An aspartate in a loop of the target, a cupin domain-containing protein from Nocardia puris, is the landmark of this site: the starting antibody Fv meets it with a salt bridge, a hydrogen bond and close packing. All structures and binding outcomes here come from computer prediction, not measurement.

The target sequence, possibly one domain of the protein: MAAPRRGSAHVCAWRLTVAPGREPDAPHVLDRDEIFMVVAGRLDVCGRVLEAGESAVIPAGEPIAVGNPGDEPAVAHVVIAAGFEATMADGSTMSPPWAR

The starting heavy and light variable domains: VH: DVQLQESGPSLVKPSQTLSLTCSVTGDLVSRNVWSWIRKFPGNRLEYMGYVLPKGVTIYNPSLKSRISITRDTSKNQYYLDLNSVTTEDTATYYCANLPYGYWGQGTLVTVSA VL: DIVLTQSPATLSVTPGNSVSLSCRASQSVGNKLHWYQQKSHESPRLLIKYVSQLVSGIPSRFSGSGSGTDFTLSINSVETEDFGMYFCQQVYTFPITFGGGTKLEIK

Here is the predicted structure of the unmutated complex.
Amino acid sequence: MAAPRRGSAHVCAWRLTVAPGREPDAPHVLDRDEIFMVVAGRLDVCGRVLEAGESAVIPAGEPIAVGNPGDEPAVAHVVIAAGFEATMADGSTMSPPWAR
Amino acid sequence: DVQLQESGPSLVKPSQTLSLTCSVTGDLVSRNVWSWIRKFPGNRLEYMGYVLPKGVTIYNPSLKSRISITRDTSKNQYYLDLNSVTTEDTATYYCANLPYGYWGQGTLVTVSA
Amino acid sequence: DIVLTQSPATLSVTPGNSVSLSCRASQSVGNKLHWYQQKSHESPRLLIKYVSQLVSGIPSRFSGSGSGTDFTLSINSVETEDFGMYFCQQVYTFPITFGGGTKLEIK
């Protein structure tokens, strides 16, 4: 899966791999809707466990934390509008470098 | 300098909605993170929730069915509504700017029949 | 929820002596721990961010240390204006939580 590039000025998409047994990190909030499409394993998204072939939309403004309750790697394709910003519990913000 | 001031009733009856206003000066409600925090008798502090610059809210799960935080950017105010109160909601309520540590004076709200 | 346990609940000290206040987290919070002071009839005042970062305007006699689950606020040579309540706060995850507080009082 290629990282977003100049030809995708409006949308970011990437492949997310989460190690087995990974506890969710501290939750963050995005200012855009984020789509998860699970390809392999089990992905815990905000307390909802998605199996391979399942998808979820996390609306802008909902806290999100991602983990893997299973014993195999979880793989998902993730889609979000370009230029998104994440806000952490401490009030700090971040924009991932690869999303540009 | 940023200042925050709580206002609202000091006495609310059980089962009613507790409604408070935070008036902000020195910054825009639309540009920062604004929160509600309460301090119970006995000095226990509880984070209730906050509203982010783009209007996104995050609530303490213990209050999620009862709490609403809203704002009016034209008045530079944000609000707390806490539904279905009981005497256990008696506390001093603070509005606060979480990242920079600015707090209002606090307002005591008593829930009593 | 992450529970922050502060000890002691009350600490009596003679001005001029140094003290340390403990905050222990029920799970790791990394460096996402802040310290507040609240004097009688005043609002909480942020002293230290991220374990050890002294907030502008706070006297240098205040310092913080620790990581993960064990954190300490130290006051070197306590002054009379330092008496009051001290709270730790974790900002690692939701919900944000506070410790139960330590009361610093004159001996």
């Amino acid at each position: 899966m290629a990282a977003p590039r100049r030809g995708s000025a409006h949308v970011c998409a990437w492949r997310l791999t989460v190690a087995p047994g990974r506890e969710p990190d501290a939750p963050h909030v995005l200012d855009r809707d984020e789509i998860f499409m699970v390809v392999a394993g089990r992905l815990d998204v905000c307390g909802r466990v998605l199996e391979a072939g399942e998808s979820a939309v996390i609306p802008a403004g909902e806290p999100i934390a991602v983990g893997n309750p299973g014993d195999e790697p979880a793989v998902a394709h993730v889609v979000i509008a370009a230029g998104f910003e994440a806000t952490m519990a401490d009030g700090s913000t971040m924009s991932p470098p690869w999303a540009r | 300098d940023v200042q925050l001031q709580e206002s609202g009733p000091s006495l609310v009856k059980p089962s009613q909605t507790l409604s408070l206003t935070c008036s902000v000066t020195g910054d825009l409600v639309s540009r920062n993170v604004w929160s509600w925090i309460r301090k119970f008798p006995g000095n226990r502090l509880e984070y209730m929730g906050y509203v982010l610059p783009k209007g996104v809210t995050i609530y303490n799960p213990s209050l999620k069915s009862r709490i609403s935080i809203t704002r009016d950017t034209s008045k530079n105010q944000y609000y707390l509504d806490l539904n279905s109160v009981t005497t256990e909601d008696t506390a001093t309520y603070y509005c606060a700017n979480l990242p920079y540590g600015y707090w209002g004076q606090g307002t005591l709200v008593t829930v009593s029949a | 929820d992450i529970v922050l346990t502060q000890s002691p609940a009350t600490l009596s000290v003679t001005p001029g002596n140094s003290v340390s206040l403990s905050c222990r987290a029920s799970q790791s919070v990394g460096n996402k721990l802040h310290w507040y002071q609240q004097k009688s009839h005043e609002s909480p005042r942020l002293l230290i961010k991220y374990v050890s970062q002294l907030v502008s305007g706070i006297p240098s006699r205040f310092s913080g240390s620790g990581s993960g689950t064990d954190f300490t606020l130290s006051i070197n040579s306590v002054e009379t204006e330092d008496f009051g309540m001290y709270f730790c706060q974790q900002v690692y995850t939701f919900p944000i939580t506070f410790g139960g507080g330590t009361k610093l009082e004159i001996k």

Numbering is sequential along each chain, and heavy or light marks an antibody residue. The landmark is target Asp90, held by light Lys32, Tyr50 and Val91. Light CDR3 also lies against target Ala26, Pro27, Met88 and Ala89, while heavy CDR2 reaches target Val29, Asp31 and Thr87. Each candidate is made from, and compared with, the best design so far.

Problem: What's the binding verdict on heavy L28S with light K32Y/F94L?

Solution: Indifferent, with no real change predicted, so the starting design stays. Light Tyr32 trades the salt bridge to target Asp90 for packing on Ala26 and Met88. Light Leu94 keeps target Ala89 and exchanges Pro27 and Met88 for Pro63. Heavy position 28 makes no steady contact either way. Elsewhere, the heavy chain gains packing on target residues 89 to 91 but loses Val29, Asp31 and Thr87. Gains and losses may cancel.

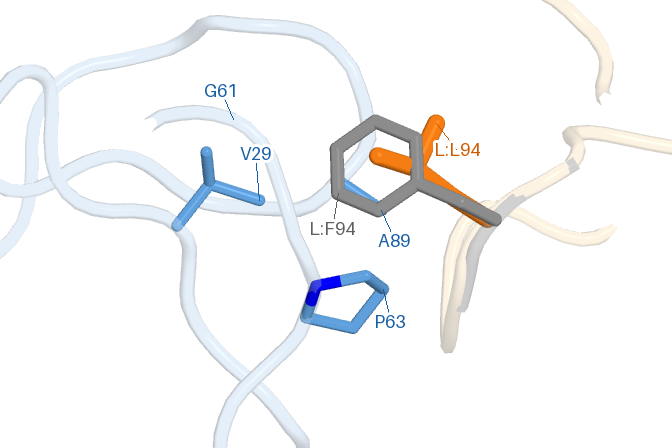
Light F94L near target Val29, Pro63 and Ala89, with the old binder overlaid on the new pose: old side chain gray, new orange, target blue. Here and below, any dashes link polar atoms that lie close in one sampled model; the discussion ignores those that don't recur across predictions.

Problem: Say we engineer light T93I into the binder. Gain, loss, or no real change?

Solution: A large predicted loss, and it is dropped. Light Thr93 rests on target Pro27; with isoleucine, the complex cannot be reliably placed. Exchanging a hydroxyl for a larger hydrocarbon group may suit this spot poorly, though the contacts do not explain so steep a fall.

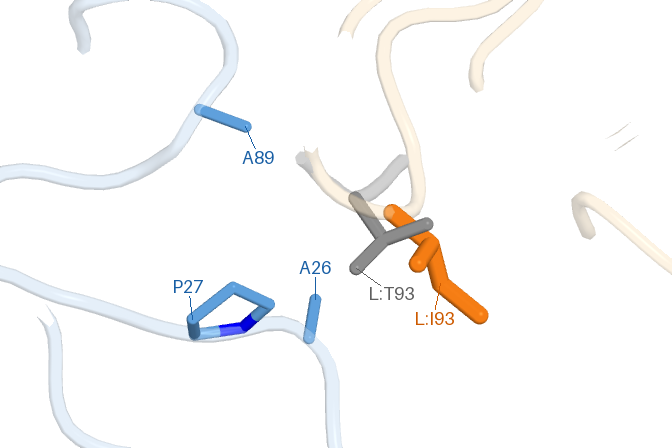
Light T93I overlaid on the earlier pose, near target Ala26, Pro27 and Ala89.

Problem: Explain what heavy N32S/K54R/V56F does to binding.

Solution: It greatly impairs predicted binding and is set aside. Beforehand, heavy Lys54 pairs with target Asp31 near the like-charged Arg32, heavy Val56 grazes target Gly61, and heavy Asn32 has no steady partner. The candidate has no trustworthy pose. A phenyl ring might crowd the Gly61 loop, but the substitutions cannot be judged separately here.

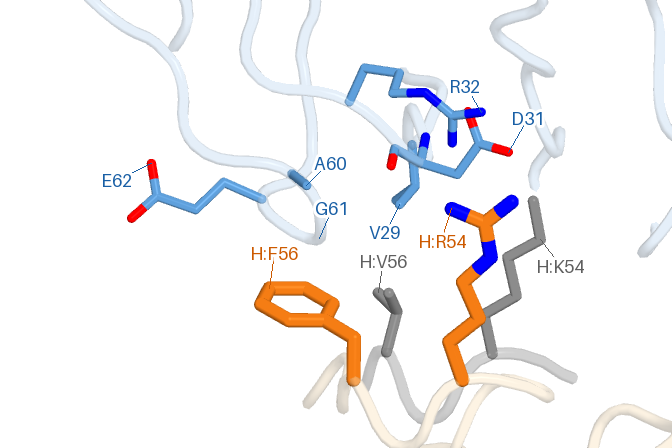
Heavy K54R/V56F overlaid on the earlier pose, near target Asp31, Arg32 and Gly61.

Problem: What's the verdict on heavy K54R alone?

Solution: Favorable: stronger predicted binding, and it becomes the best design so far. Arginine keeps the salt bridge to target Asp31 and remains near Arg32. It also packs and forms a salt bridge with target Glu85, and hydrogen bonds to the Gly83 backbone. Its broad guanidinium group probably serves more partners than lysine's amine can. This points to the other substitutions, or the combination, as the previous candidate's trouble.

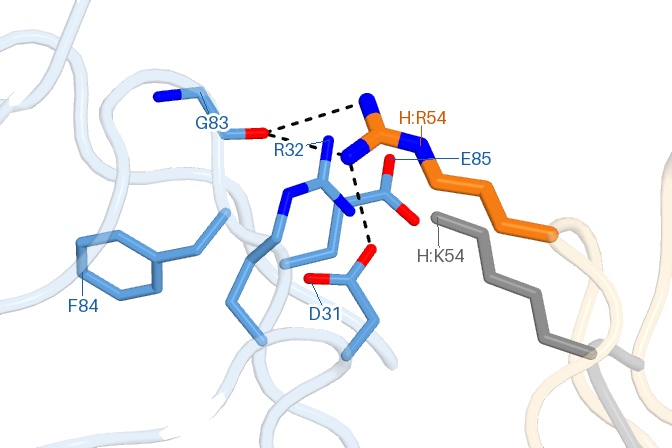
Heavy K54R with target Asp31, Arg32, Gly83 and Glu85.

Problem: Suppose we introduce light I96L. Does binding gain, lose or hold steady?

Solution: It loses in the prediction, so isoleucine stays. Both side chains pack on target Ala89, so the contacts offer no explanation. Moving the branch point may spoil a close fit against the small alanine.

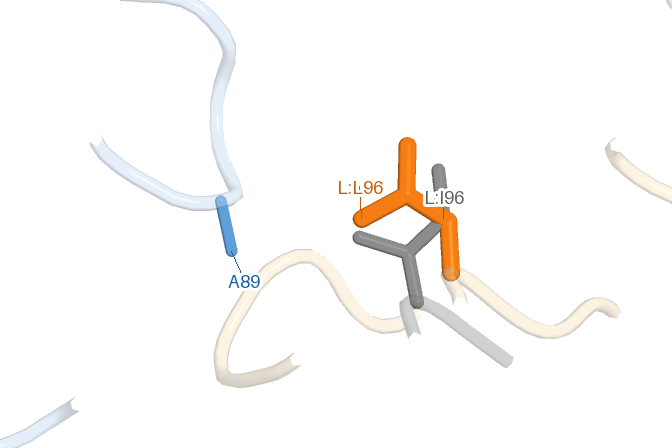
Light I96L beside target Ala89.

Problem: How does heavy L52I with light T93V/F94Y affect binding?

Solution: It sharply impairs modelled binding and is discarded. In the best design so far, heavy Leu52 sits on target Thr87, light Thr93 on target Pro27, and light Phe94 among target Pro27, His28, Val29, Pro63, Met88 and Ala89. No dependable pose emerges afterward. Losing the hydroxyl at light 93 is a suspect, given T93I, but is not isolated.

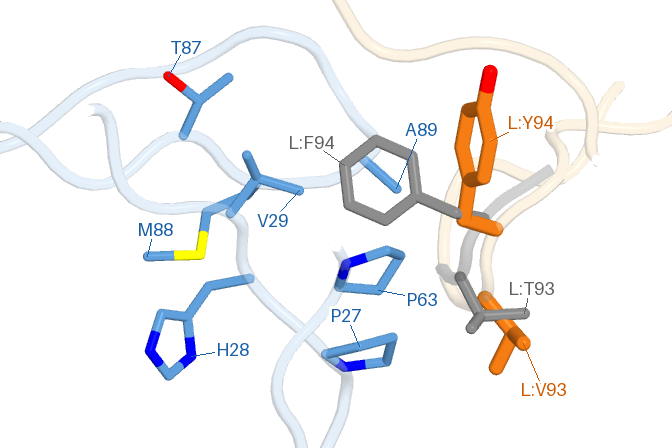
Light T93V/F94Y overlaid on the earlier pose, near target Pro27, Val29, Met88 and Ala89.

Problem: What's the binding verdict on heavy I58K/P99V with light Y50R?

Solution: Strongly unfavorable in the model, and nothing is kept. The substitutions replace heavy Ile58 on target Val29, heavy Pro99 on target Gly91, and light Tyr50, which packs and hydrogen bonds with target Asp90. Arginine could in principle pair with that aspartate, yet the complex has no reliable arrangement. Any of the changes could be responsible.

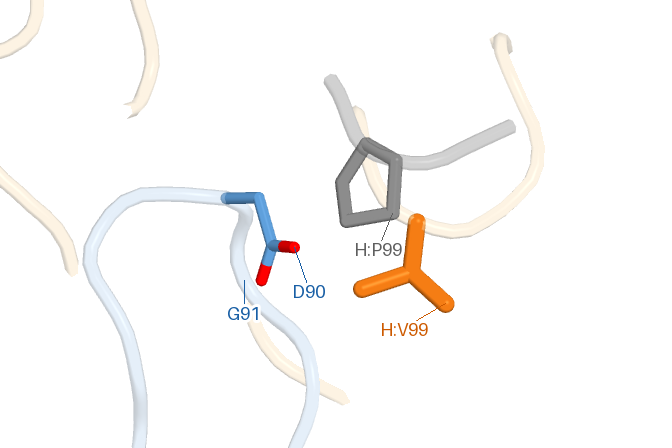
Heavy P99V overlaid on the earlier pose, near target Asp90 and Gly91.

Problem: Say we build in light F94I. Gain, loss, or no real change?

Solution: A large computed loss, so phenylalanine remains. Its ring lies between the target's Pro27 to Val29 stretch, Pro63, and Met88 and Ala89. With isoleucine, docking becomes uncertain. A shorter side chain branched next to the backbone probably cannot fill the same space, although leucine is tolerated in the first candidate's shifted interface.

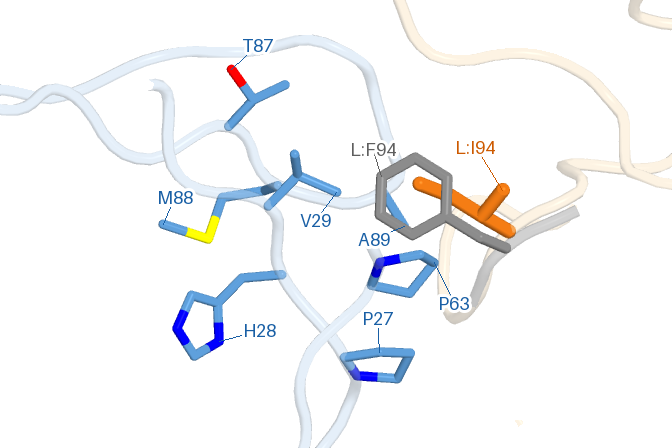
Light F94I among target Pro27, Val29, Pro63, Met88 and Ala89.

Problem: Explain what light T93I does now that heavy Arg54 is present.

Solution: It impairs predicted binding and is dropped again. Isoleucine packs on target Pro27 as threonine does, but heavy Arg54 loses its salt bridge to target Glu85. A small shift of the whole antibody may link the two sites.

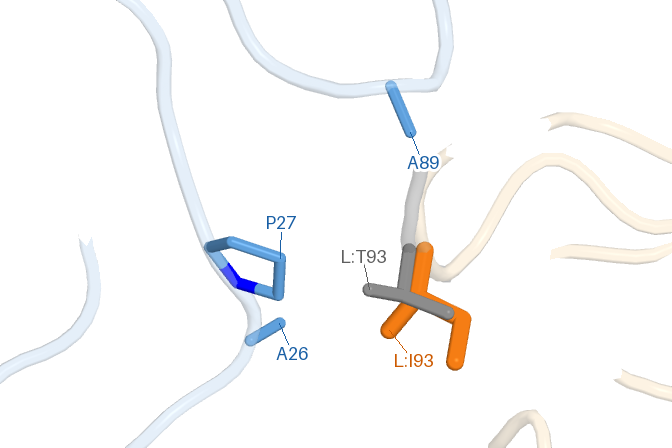
Light T93I beside target Ala26, Pro27 and Ala89.

Problem: What's the verdict on heavy R54K with light V91L/F94Y?

Solution: Unfavorable, with far weaker binding predicted, and it is not kept. The candidate gives up heavy Arg54, which reaches target Gly83 and Glu85. It also enlarges light Val91, which packs on target Asp90 and shares a backbone hydrogen bond with it, and alters the ring at light 94. No convincing pose remains. Reverting to lysine probably contributes.

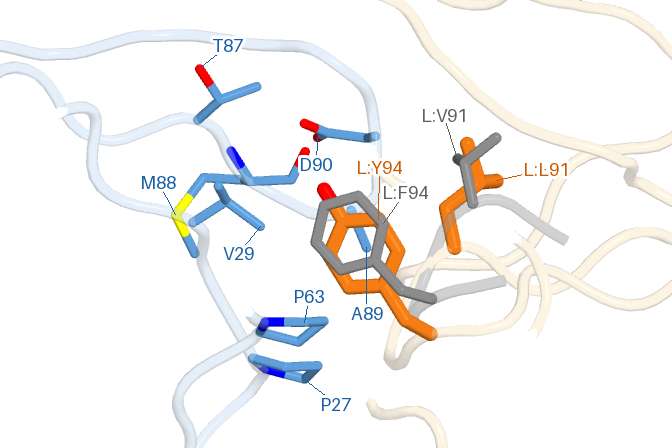
Light V91L/F94Y near target Pro27, Met88, Ala89 and Asp90.

Problem: Suppose we make heavy I58Y. Gain, loss, or no real change?

Solution: A large predicted loss, and isoleucine stays. Heavy Ile58 packs on target Val29, whereas the tyrosine version cannot be placed with confidence. The space by target Val29, Gly61 and Pro63 may be too tight for a ring.

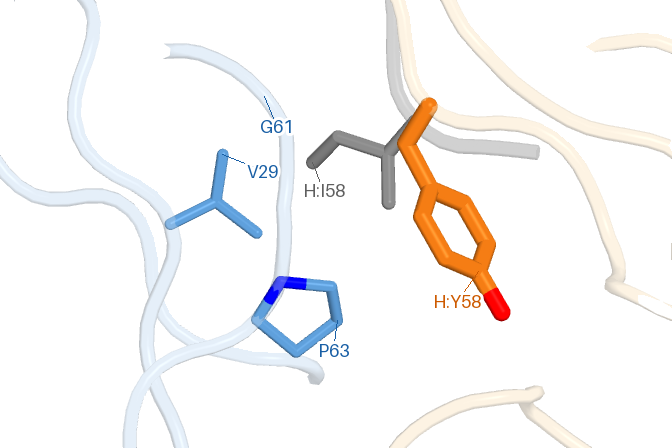
Heavy I58Y near target Val29, Gly61 and Pro63.

Problem: What does light Y50S/Y92K/F94Y do to binding?

Solution: It severely impairs computed binding and is set aside. Light Tyr50 no longer offers a ring to target Asp90, nor light Tyr92 to target Ala26, while light 94 gains a hydroxyl. The resulting pose is unreliable. Lost aromatic packing is a plausible cause, though neither tyrosine is tested alone.

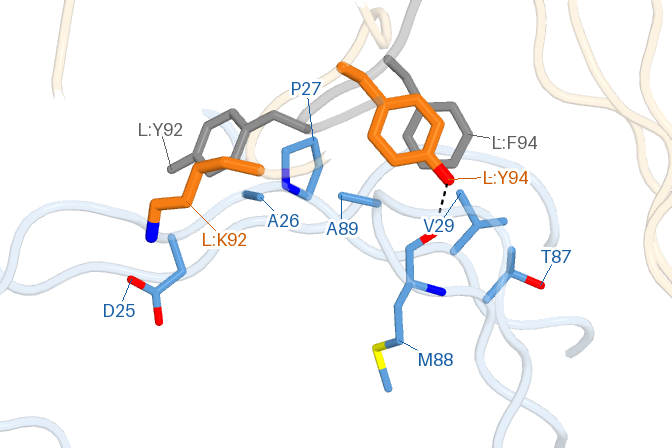
Light Y92K/F94Y near target Ala26, Pro27, Met88 and Ala89.

Problem: What's the binding verdict on light V91L alone?

Solution: Unfavorable: weaker predicted binding, so valine stays. Leucine preserves both the packing and the backbone hydrogen bond with target Asp90, leaving the decline unexplained by contacts. The longer side chain may fit less comfortably there.

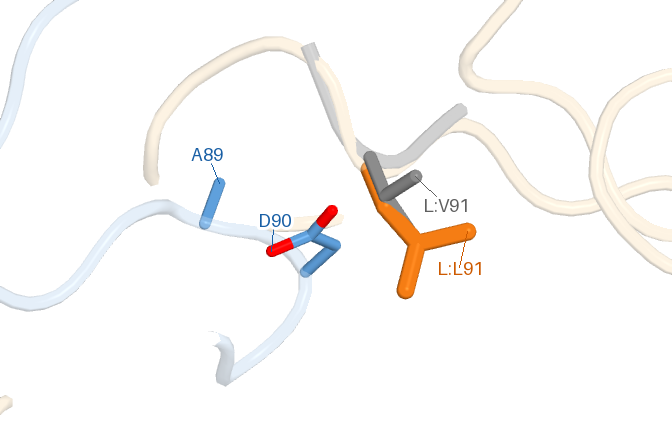
Light V91L beside target Ala89 and Asp90.

Problem: Say we engineer in heavy T57A/I58T with light F94Y. Gain, loss, or no real change?

Solution: A predicted gain, and all three substitutions carry forward. Heavy Thr58 keeps target Val29 and adds packing and a hydrogen bond to the Gly61 backbone. Light Tyr94 retains most of phenylalanine's packing, apart from target Pro27, and hydrogen bonds to the backbone of target Thr87 and Met88. Heavy 57 only brushes target Gly61, before and after. The new hydroxyls plausibly satisfy backbone groups, but no substitution earns the credit alone. Tyr94 evidently can be accommodated, despite appearing in earlier losing combinations.

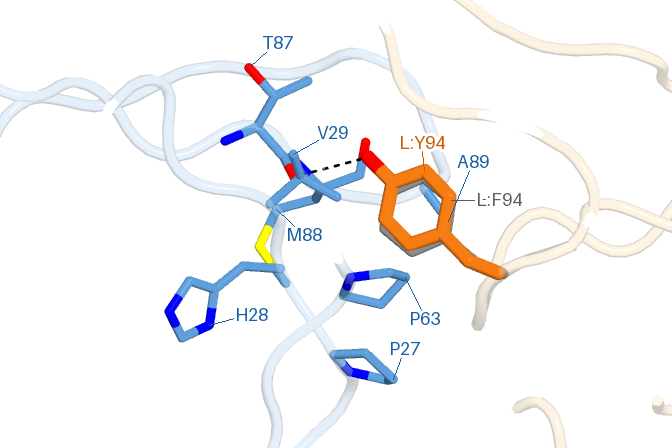
Light F94Y with target Val29, Pro63, Thr87, Met88 and Ala89.

Problem: Explain what heavy P53R does to binding.

Solution: It enhances predicted binding and joins the best design so far. Heavy Pro53 has no steady target contact, while arginine forms a salt bridge with target Glu85. Neighboring heavy Arg54 stops packing on that glutamate. Giving the acid its own charged partner appears to outweigh the loss.

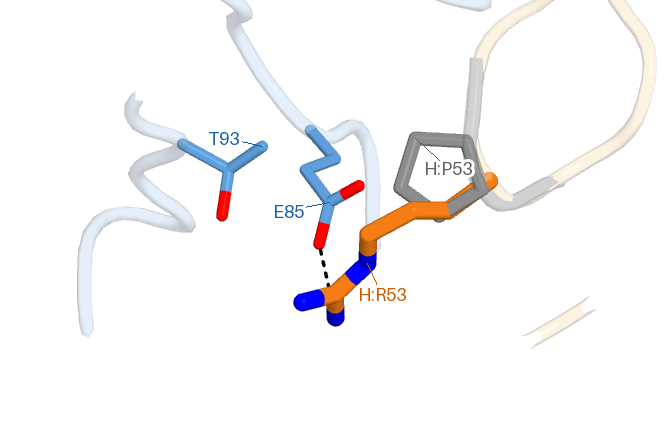
Heavy P53R with target Glu85 and Thr93.

Problem: What's the verdict on heavy R53T with light K32R/Y94W?

Solution: Strongly unfavorable in the prediction, and it is discarded. Threonine cannot replace heavy Arg53's salt bridge to target Glu85, and tryptophan is bulkier than light Tyr94 and lacks its hydroxyl. Light Arg32 keeps the charge that faces target Asp90 but changes its shape. Without a credible pose, the blame cannot be divided.

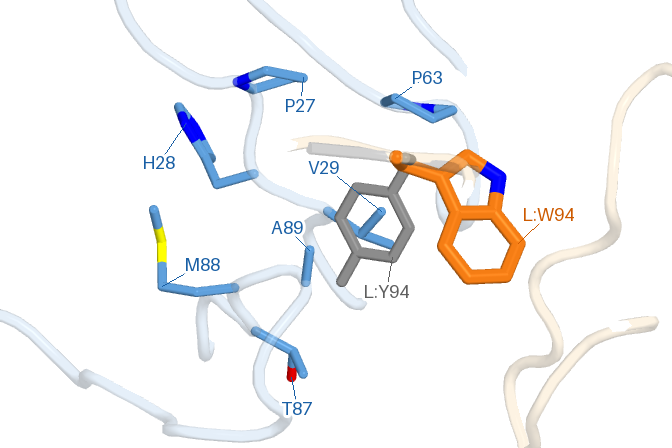
Light Y94W overlaid on the earlier pose, near target Pro27, Pro63, Thr87 and Met88.

The overall best design carries heavy P53R/K54R/T57A/I58T and light F94Y. Its predicted binding is far better than the starting design's, and its interface is modelled with confidence.

Its sequences: VH: DVQLQESGPSLVKPSQTLSLTCSVTGDLVSRNVWSWIRKFPGNRLEYMGYVLRRGVATYNPSLKSRISITRDTSKNQYYLDLNSVTTEDTATYYCANLPYGYWGQGTLVTVSA VL: DIVLTQSPATLSVTPGNSVSLSCRASQSVGNKLHWYQQKSHESPRLLIKYVSQLVSGIPSRFSGSGSGTDFTLSINSVETEDFGMYFCQQVYTYPITFGGGTKLEIK

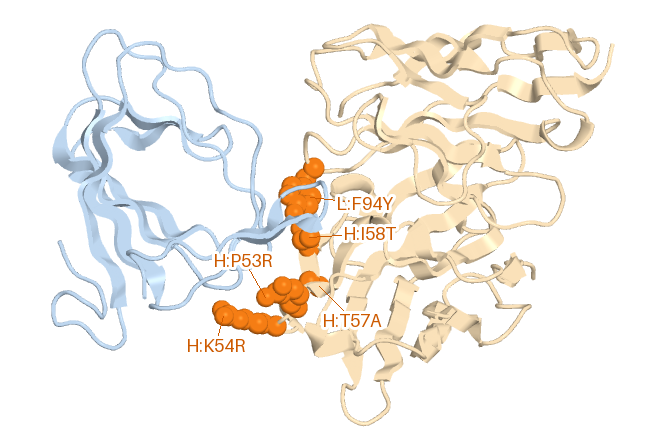
The final complex, target pale blue and binder pale orange, with side chains that differ from the start as orange spheres.

For this target, the predictions favor positive charge facing its acids: heavy Arg53 for Glu85, and heavy Arg54 for Asp31 and the Gly83 backbone. Target Asp90 stays held by light Lys32, Tyr50 and Val91, although the lysine can be exchanged in a rearranged interface.

They also favor side chains that both pack and hydrogen bond to backbone. Light Tyr94 does this at target Thr87 and Met88 while covering Pro27 to Val29, Pro63 and Ala89, and heavy Thr58 does it at target Gly61. Heavy Tyr50 bonds to the target Ala89 backbone, with further packing from heavy Leu52, heavy Val56 and light Tyr92.

The predictions argue against a bulky ring at heavy 58, isoleucine at light 93 or 94, and leucine at light 91 or 96. Around target Pro27, Ala89 and Asp90, exact shape seems to matter more than added hydrophobic bulk, favoring the compact light Val91, Thr93 and Ile96.